How do you grip a surface where greasy side chains sit right beside charges and exposed backbone? That is the problem posed by this site on the large ribosomal subunit protein uL23 from Planctomycetota. Helices supply aromatic and aliphatic groups, loops mix in acids and bases, and any polar group we bury gives up its water and needs a new partner.

Our target is this: MTNLDRFYSIIRKPVLSEKATYDTGGRNAYHFRVPVDANKVEIKRAVEKLFNVKVTKVNTLTKRAKPVRRGWVSGTSQAWKRAMVTIAQGQTIEIL

Our starting binder is a nanobody, numbered sequentially along the chain: EVQLVESGGGLVQAGGSLRLSCVASGIDIRDYAFAWYRQPPGNERDWVATIWDGLITKADSVKGRFTVSRDNAKNTLYLQMNSLEPEDTATYYCWDLPYQIWGQGTLVTVSS

Folding the sequences together gives this model.
């Protein structure tokens, strides 16, 4: 229980709610936005704990921060990480 | 104090349907993960389904037959069970991940 807040902070929403991900070779992979400091072990554990599934693979890609402007103020977007999480055949994560 | 109260169980014929309810108090169902478990007579509890923030996973044995939903205004989770079979006979429990509280359970009996 000591890391429960961390688990809820790692997995928010799917980046892509895509049928194409489900259709590609039956891979059963899901994309999430995760914090840049999340590692593959943490992501696997969070998905398994929160959704009670078996994670077979985690691939990550860090997205660079980029400049943005909002009205009269300049800034940079927050860097973020995309995780592709593959779960065991026969399991799925549904989106309401 | 966190409480979970299940209802909706009963006797149903094979092939039938039931909808179970889990009313939560002391915890907001929108903020945390919740799960349905079941305990067949003489056996250990088996995981049935999990819901968190609109994302749902289900056990292989119930995929395509059971549907999870929620009513945020009533702070209530639902388990819609269709195409019921005798092996679905069990006491069904609602469980919350953050506090690990169980409800009292609701018995489902499926006759052949």
């Amino acid at each position: 229980m000591t890391n429960l807040d961390r688990f809820y902070s790692i997995i928010r929403k799917p980046v892509l709610s895509e049928k194409a991900t489900y259709d590609t070779g039956g891979r059963n992979a899901y994309h999430f936005r995760v914090p840049v400091d999340a590692n593959k072990v943490e992501i696997k554990r969070a998905v398994e704990k929160l959704f009670n599934v078996k994670v077979t693979k985690v691939n990550t890609l860090t997205k660079r921060a980029k400049p943005v402007r909002r009205g009269w103020v300049s800034g940079t977007s927050q860097a973020w990480k995309r995780a592709m999480v593959t779960i065991a055949q026969g399991q799925t994560i549904e989106i309401l | 104090e966190v409480q979970l109260v299940e209802s909706g169980g009963g006797l149903v014929q094979a092939g039938g349907s039931l909808r179970l309810s889990c009313v939560a108090s002391g915890i907001d169902i929108r903020d945390y993960a919740f799960a349905w478990y079941r305990q067949p007579p003489g056996n250990e509890r088996d995981w049935v389904a999990t819901i968190w923030d609109g994302l749902i996973t289900k056990a292989d044995s119930v995929k395509g037959r059971f549907t999870v939903s929620r009513d945020n205004a009533k702070n209530t989770l639902y388990l819609q069970m269709n195409s019921l079979e005798p092996e679905d006979t069990a006491t069904y429990y609602c469980w919350d991940l953050p506090y690990q509280i169980w409800g009292q359970g609701t018995l489902v009996t499926v006759s052949s």

Its CDR2 lies along the target's C-terminal stretch and reaches across to Phe51, while CDR1 and CDR3 meet the helix carrying Tyr8. Every structure and every effect on binding you will hear about comes from computation, and none has been measured. Each round edits the incumbent, the best design so far, and edits always refer to the binder.

We begin with Leu55→Ile + Ile56→Leu. Leu55 nestles among the target's Pro14, Phe51, Ile93 and Ile95, while Ile56 rests on its Leu96 and shares a backbone hydrogen bond with its Glu94. Introducing this pair sharply decreases predicted affinity, and we keep the starting design. No dependable pose emerges. Both swaps merely move a branch point, so shape may matter here, though we cannot say at which position.

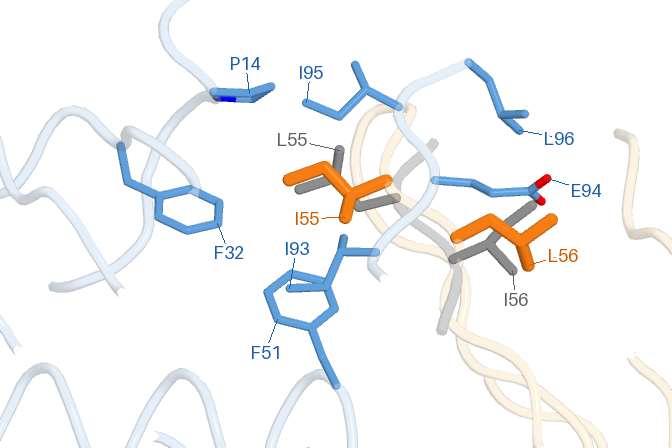
Leu55→Ile + Ile56→Leu near the target's Pro14, Phe51 and Ile93 to Leu96, with old side chains gray, new ones orange and target residues blue. Each close-up shows one of several predicted models, with close polar atoms joined by dashes; only those that persist from model to model count as bonds in the text.

Round two is Ile56→Phe alone, at that same contact with the target's Glu94 and Leu96. Basically, it pushes predicted binding downward, and the placement of the binder becomes uncertain. Isoleucine branches at its beta carbon, which favors an extended backbone; phenylalanine lacks that branch and may also be too bulky.

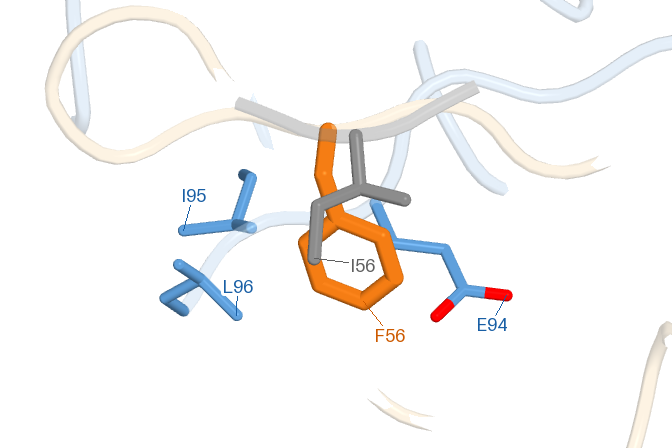
Ile56→Phe beside the target's Glu94, Ile95 and Leu96.

Next comes Tyr32→Phe + Thr57→Leu. Tyr32 leans on the target's Tyr8. Thr57 hydrogen-bonds to the backbone of the target's Phe51 and touches that residue, Val53 and Ile93. Here the pair lowers modelled binding steeply, leaving no trustworthy pose. Each edit removes a hydroxyl, but only the threonine's has an evident partner on the target, making it the likelier loss.

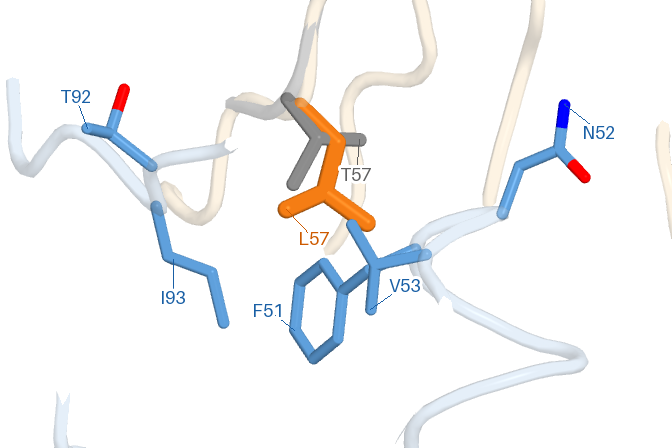
Thr57→Leu, laid onto the earlier pose, near the target's Phe51, Val53 and Ile93.

Round four is Asp53→Leu + Pro98→Lys. Asp53 only grazes the target's Arg12 and Lys13, and Pro98 scarcely reaches its Leu4 and Tyr8. Introducing these edits increases predicted affinity, and both enter the new incumbent. Leu53 settles against the target's Ile11, Arg12 and Pro14. Lys98 forms a salt bridge with the target's Asp5, and meets its Tyr8 through packing and a backbone hydrogen bond. The binder's Ile51 and Arg70 also reach the target's Leu96. Two nearly idle positions now have suitable partners, though we cannot divide the credit.

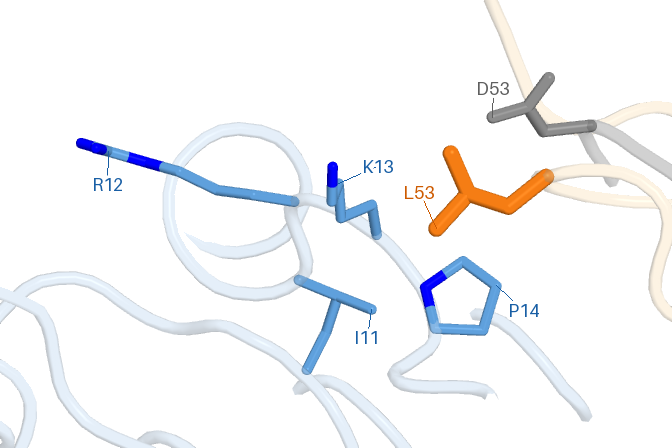
Asp53→Leu beside the target's Ile11, Arg12, Lys13 and Pro14.

Now take Leu97→Trp + Lys98→Glu. In the incumbent, Leu97 touches the target's Leu50, and Lys98 holds its Asp5 and Tyr8. Basically, this pushes computed binding downward, so the incumbent stays. Trp97 spreads over the target's Phe7, Tyr8, Lys49 and Leu50, but Glu98 finds no lasting partner, and the binder's Tyr32 and Ala33 let go of Tyr8. Perhaps the acid is repelled by Asp5, or the large indole displaces CDR1.

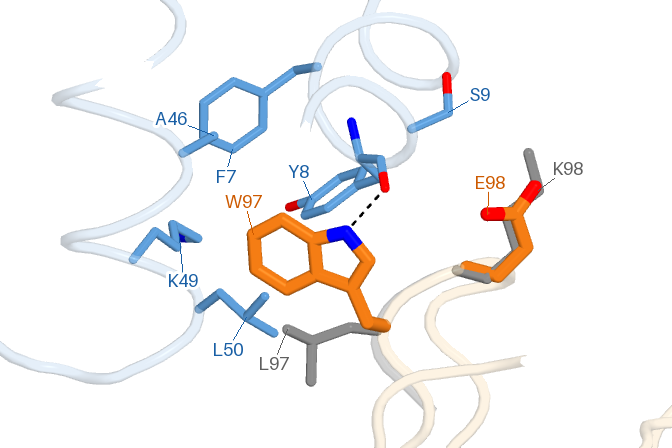
Leu97→Trp + Lys98→Glu near the target's Phe7, Tyr8, Lys49 and Leu50, with the old binder laid onto the new pose.

Round six is Ala33→Ser. The alanine sits against the target's Tyr8 and hydrogen-bonds to it through the backbone. Here the edit keeps predicted binding about steady, and it is not adopted. Serine preserves those contacts and adds a hydrogen bond to the backbone of the target's Leu50. That bond may just repay the cost of taking the hydroxyl out of water.

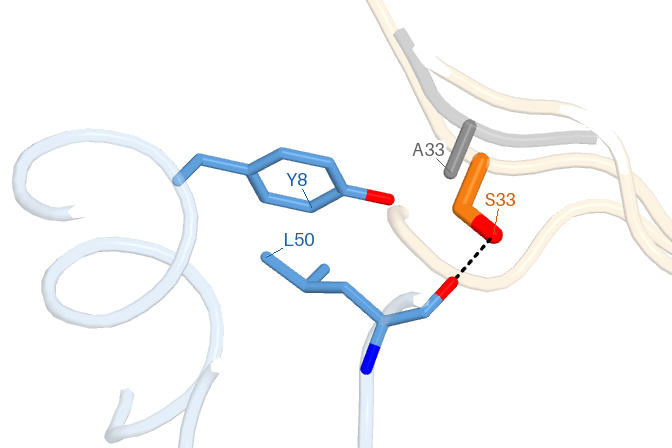
Ala33→Ser with the target's Tyr8 and Leu50.

Then we have Ala33→Trp + Leu53→Glu, changing the alanine at the target's Tyr8 and the leucine on its Ile11, Arg12 and Pro14. Introducing them greatly decreases predicted affinity, and the complex no longer has a reliable arrangement. Tryptophan may not fit where a methyl group sat, and glutamate puts charge onto a largely hydrocarbon contact. Either could suffice.

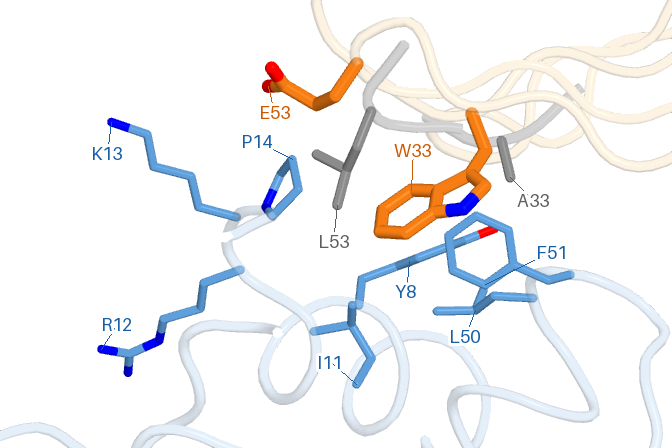
Ala33→Trp + Leu53→Glu near the target's Tyr8, Ile11, Arg12, Pro14 and Leu50.

Round eight is Leu53→Glu + Lys58→Gln. Leu53 covers that same patch, and Lys58 makes a salt bridge with the target's Glu94. Basically, the pair pushes modelled binding far downward, again without a credible pose. You might expect an acid to suit the target's Arg12 and Lys13, but nothing here suggests it makes up for the leucine and the salt bridge together.

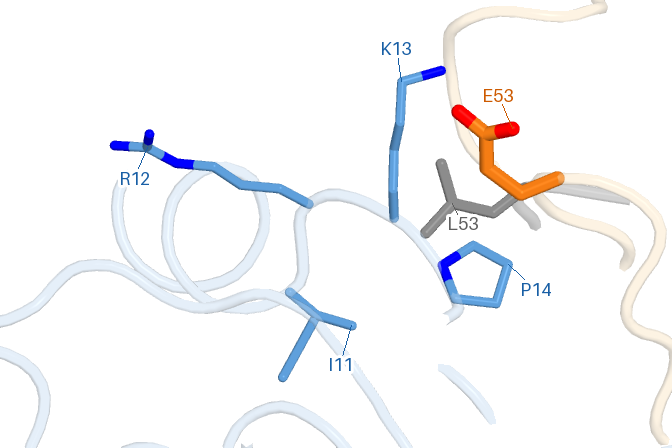
Leu53→Glu beside the target's Ile11, Arg12, Lys13 and Pro14.

We turn to Lys58→Glu + Leu97→Lys, replacing the partners of the target's Glu94 and Leu50. Here the edits lower predicted binding drastically, and the binder's position is unresolved. Like charges offer a plausible reading: Glu58 would face the target's Glu94, and Lys97 would lie near its Lys49.

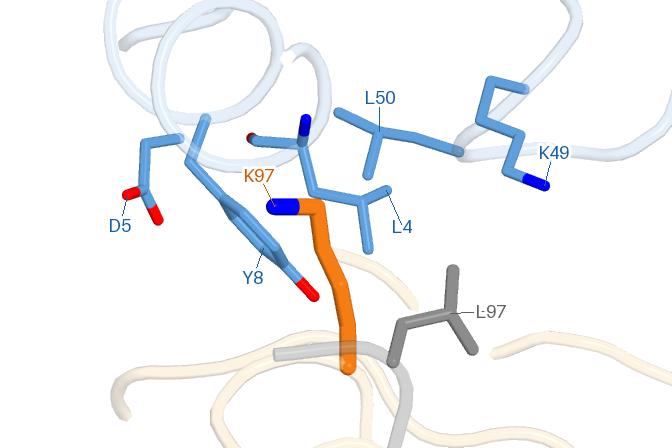
Leu97→Lys, laid onto the earlier pose, near the target's Leu4, Tyr8, Lys49 and Leu50.

Round ten is Tyr32→Phe + Leu55→Ala. Tyr32 lies on the target's Tyr8, and Leu55 now contacts the target's Pro14, Phe32, Phe51, Ile93 and Ile95. Introducing the pair leaves predicted affinity essentially unchanged, and the incumbent stands. The new phenylalanine still meets Tyr8, while Ala55 retains only Phe51. The contacts do not explain why so much packing can go so cheaply. The result does suggest that Thr57→Leu was the trouble in round three, and that round one involved more than losing Leu55's contacts.

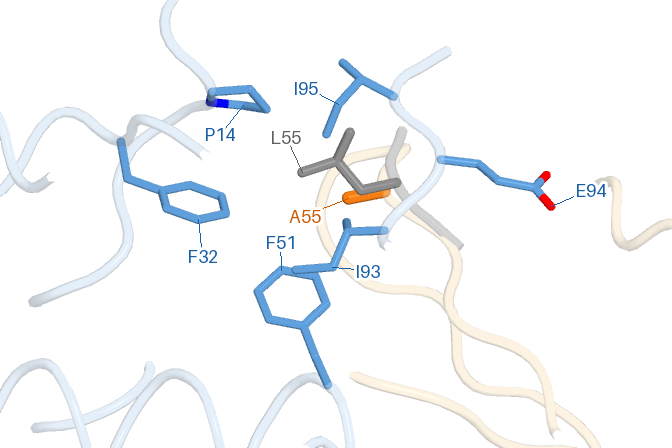
Leu55→Ala among the target's Pro14, Phe32, Phe51, Ile93 and Ile95.

Next is Ala33→Ser + Ile56→Thr, at the alanine against the target's Tyr8 and the isoleucine along its Glu94 and Leu96. Basically, this pushes computed binding upward, and both edits carry forward. Ser33 again bonds to the backbone of the target's Leu50. Thr56 keeps the backbone bond and the Leu96 contact, and also touches Glu94. Since serine alone was neutral, the gain probably comes from threonine or the combination. Threonine retains the beta branch that leucine and phenylalanine lack, and is more polar beside an acid.

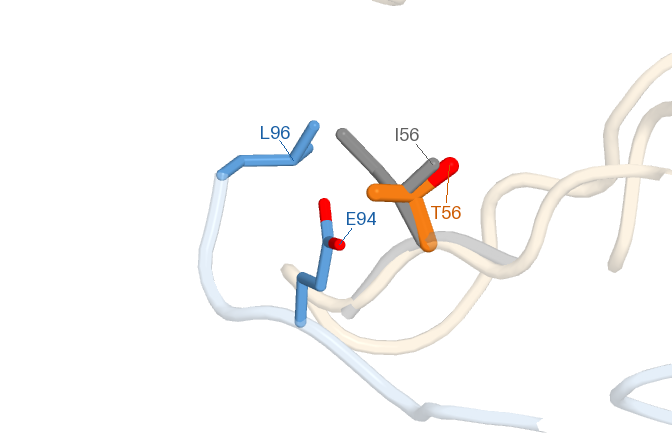
Ile56→Thr beside the target's Glu94 and Leu96.

Round twelve is Thr50→Gln + Leu53→Thr. In this incumbent, Thr50 touches the target's Phe51, and Leu53 spans its Ile11 through Pro14. Here the pair lowers predicted binding severely, and no convincing pose survives. Glutamine may crowd the aromatic ring, while threonine may be too short and polar to stand in for leucine.

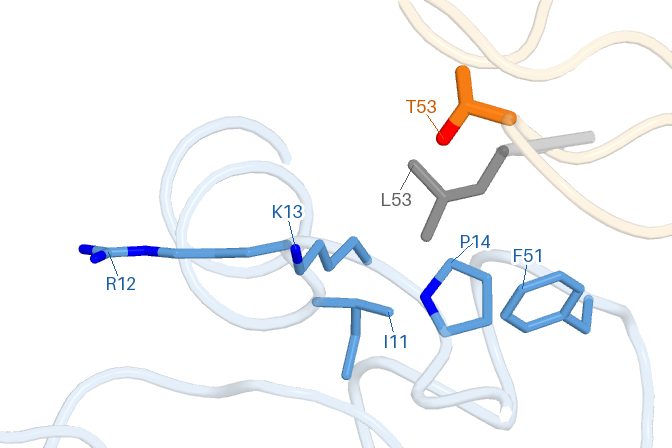
Leu53→Thr, laid onto the earlier pose, near the target's Ile11 to Pro14 and Phe51.

Now consider Trp52→Tyr. The tryptophan sits against the target's Tyr8, Leu50 and Phe51. Introducing tyrosine increases predicted affinity, giving us a new incumbent. Tyr52 keeps those neighbors, packs against the target's Ile11 and hydrogen-bonds to its backbone. Because this edit comes alone, the credit is clear. The likely reason is that a slimmer ring preserves the aromatic packing while delivering a hydroxyl to the main chain.

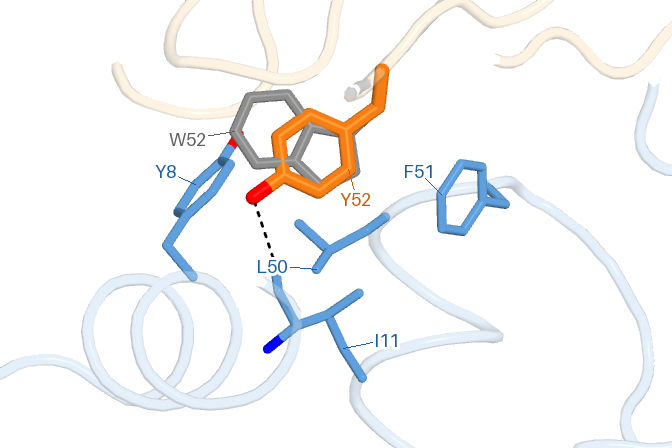
Trp52→Tyr among the target's Tyr8, Ile11, Leu50 and Phe51.

Round fourteen is Ser33→Val + Leu53→Asn. Ser33 contacts the target's Tyr8 and bonds to its Leu50 backbone, while Leu53 covers its Ile11, Arg12 and Pro14. Basically, these push modelled binding far downward, and we keep the incumbent. Val33 holds on to Tyr8 and touches Leu50 but loses the hydrogen bond to the latter. Asn53 trades its packing for a bond to the Arg12 backbone. Alanine managed without the Leu50 bond, so I suspect the lost leucine packing or valine's extra bulk.

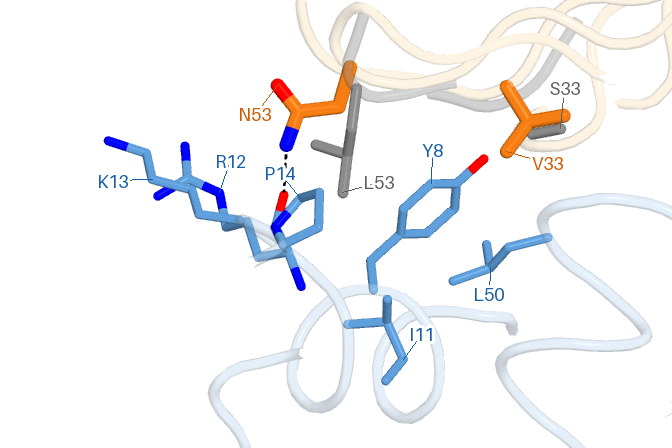
Ser33→Val + Leu53→Asn near the target's Tyr8, Ile11, Arg12, Pro14 and Leu50.

We move to Ser33→Asp, at the same serine between the target's Tyr8 and Leu50. Here the edit lowers predicted binding sharply. Asp33 hardly reaches Tyr8, and the neighboring binder residue Tyr32 loses it too. A carboxylate is costly to bury and cannot donate a hydrogen bond to a backbone carbonyl, which probably explains the retreat.

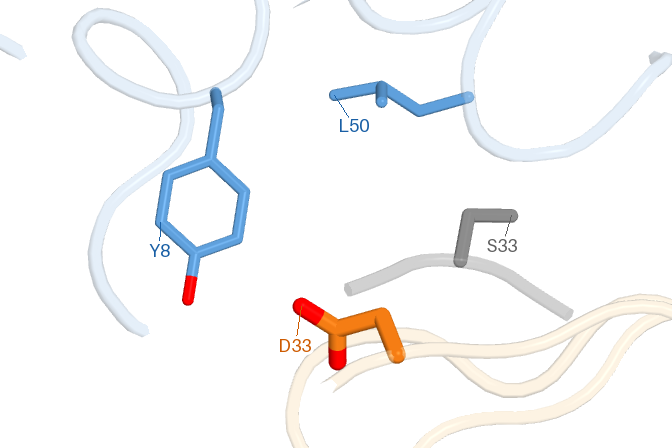
Ser33→Asp with the target's Tyr8 and Leu50.

Round sixteen is Ile51→Pro + Gln100→Asn. Ile51 rests on the target's Leu96, and Gln100 just brushes its Leu4. Introducing the pair greatly decreases predicted affinity, so it is discarded. Neither new residue keeps a stable contact. The binder's Tyr52 also loses its bond to the target's Ile11, and Leu53 slips off Arg12 and Pro14. Since the damage falls next to position 51, proline probably distorts CDR2, although the edits were not separated.

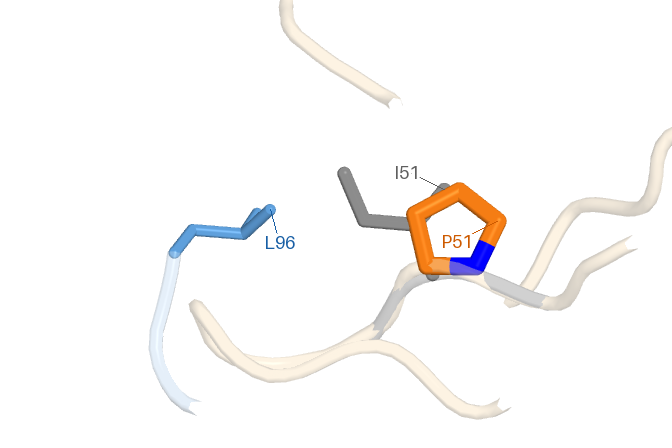
Ile51→Pro beside the target's Leu96.

The best design overall is therefore the one from round thirteen, carrying Ala33→Ser + Trp52→Tyr + Asp53→Leu + Ile56→Thr + Pro98→Lys. It is predicted to bind far better than the start, with a confidently modelled interface.

Here is its sequence: EVQLVESGGGLVQAGGSLRLSCVASGIDIRDYSFAWYRQPPGNERDWVATIYLGLTTKADSVKGRFTVSRDNAKNTLYLQMNSLEPEDTATYYCWDLKYQIWGQGTLVTVSS

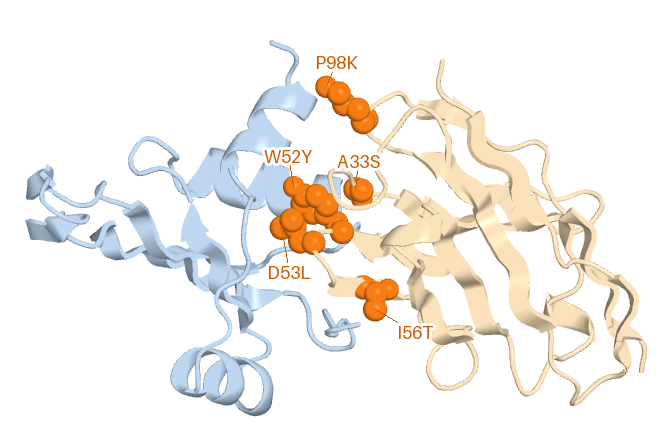
The whole final complex, with the target pale blue, the binder pale orange and side chains that differ from the start as orange spheres.

So what does this target want? The predictions favor a binder whose CDR2 carries most of the interface, with backbone bonds from Gly54 and position 56 to the target's Leu96 and Glu94. They favor tyrosine at 52, reaching the target's Ile11 backbone, and leucine at 53, covering its Ile11, Arg12 and Pro14. Position 56 suits a beta-branched residue, threonine in the best design, and Thr57 seems worth keeping for its bond to the target's Phe51 backbone. Around the target's Tyr8, they favor an aromatic ring at 32, a small uncharged residue at 33 and leucine at 97. Lysines at 58 and 98 answer the target's Glu94 and Asp5. Position 55 appears forgiving of a smaller side chain.

The clearest things to avoid are aspartate at 33 and phenylalanine at 56. With less certainty, because they came in paired edits, the predictions also disfavor bulk at 33, polar replacements for Leu53, proline at 51, lysine at 97, and acids at 58 or 98, where they would face the target's own.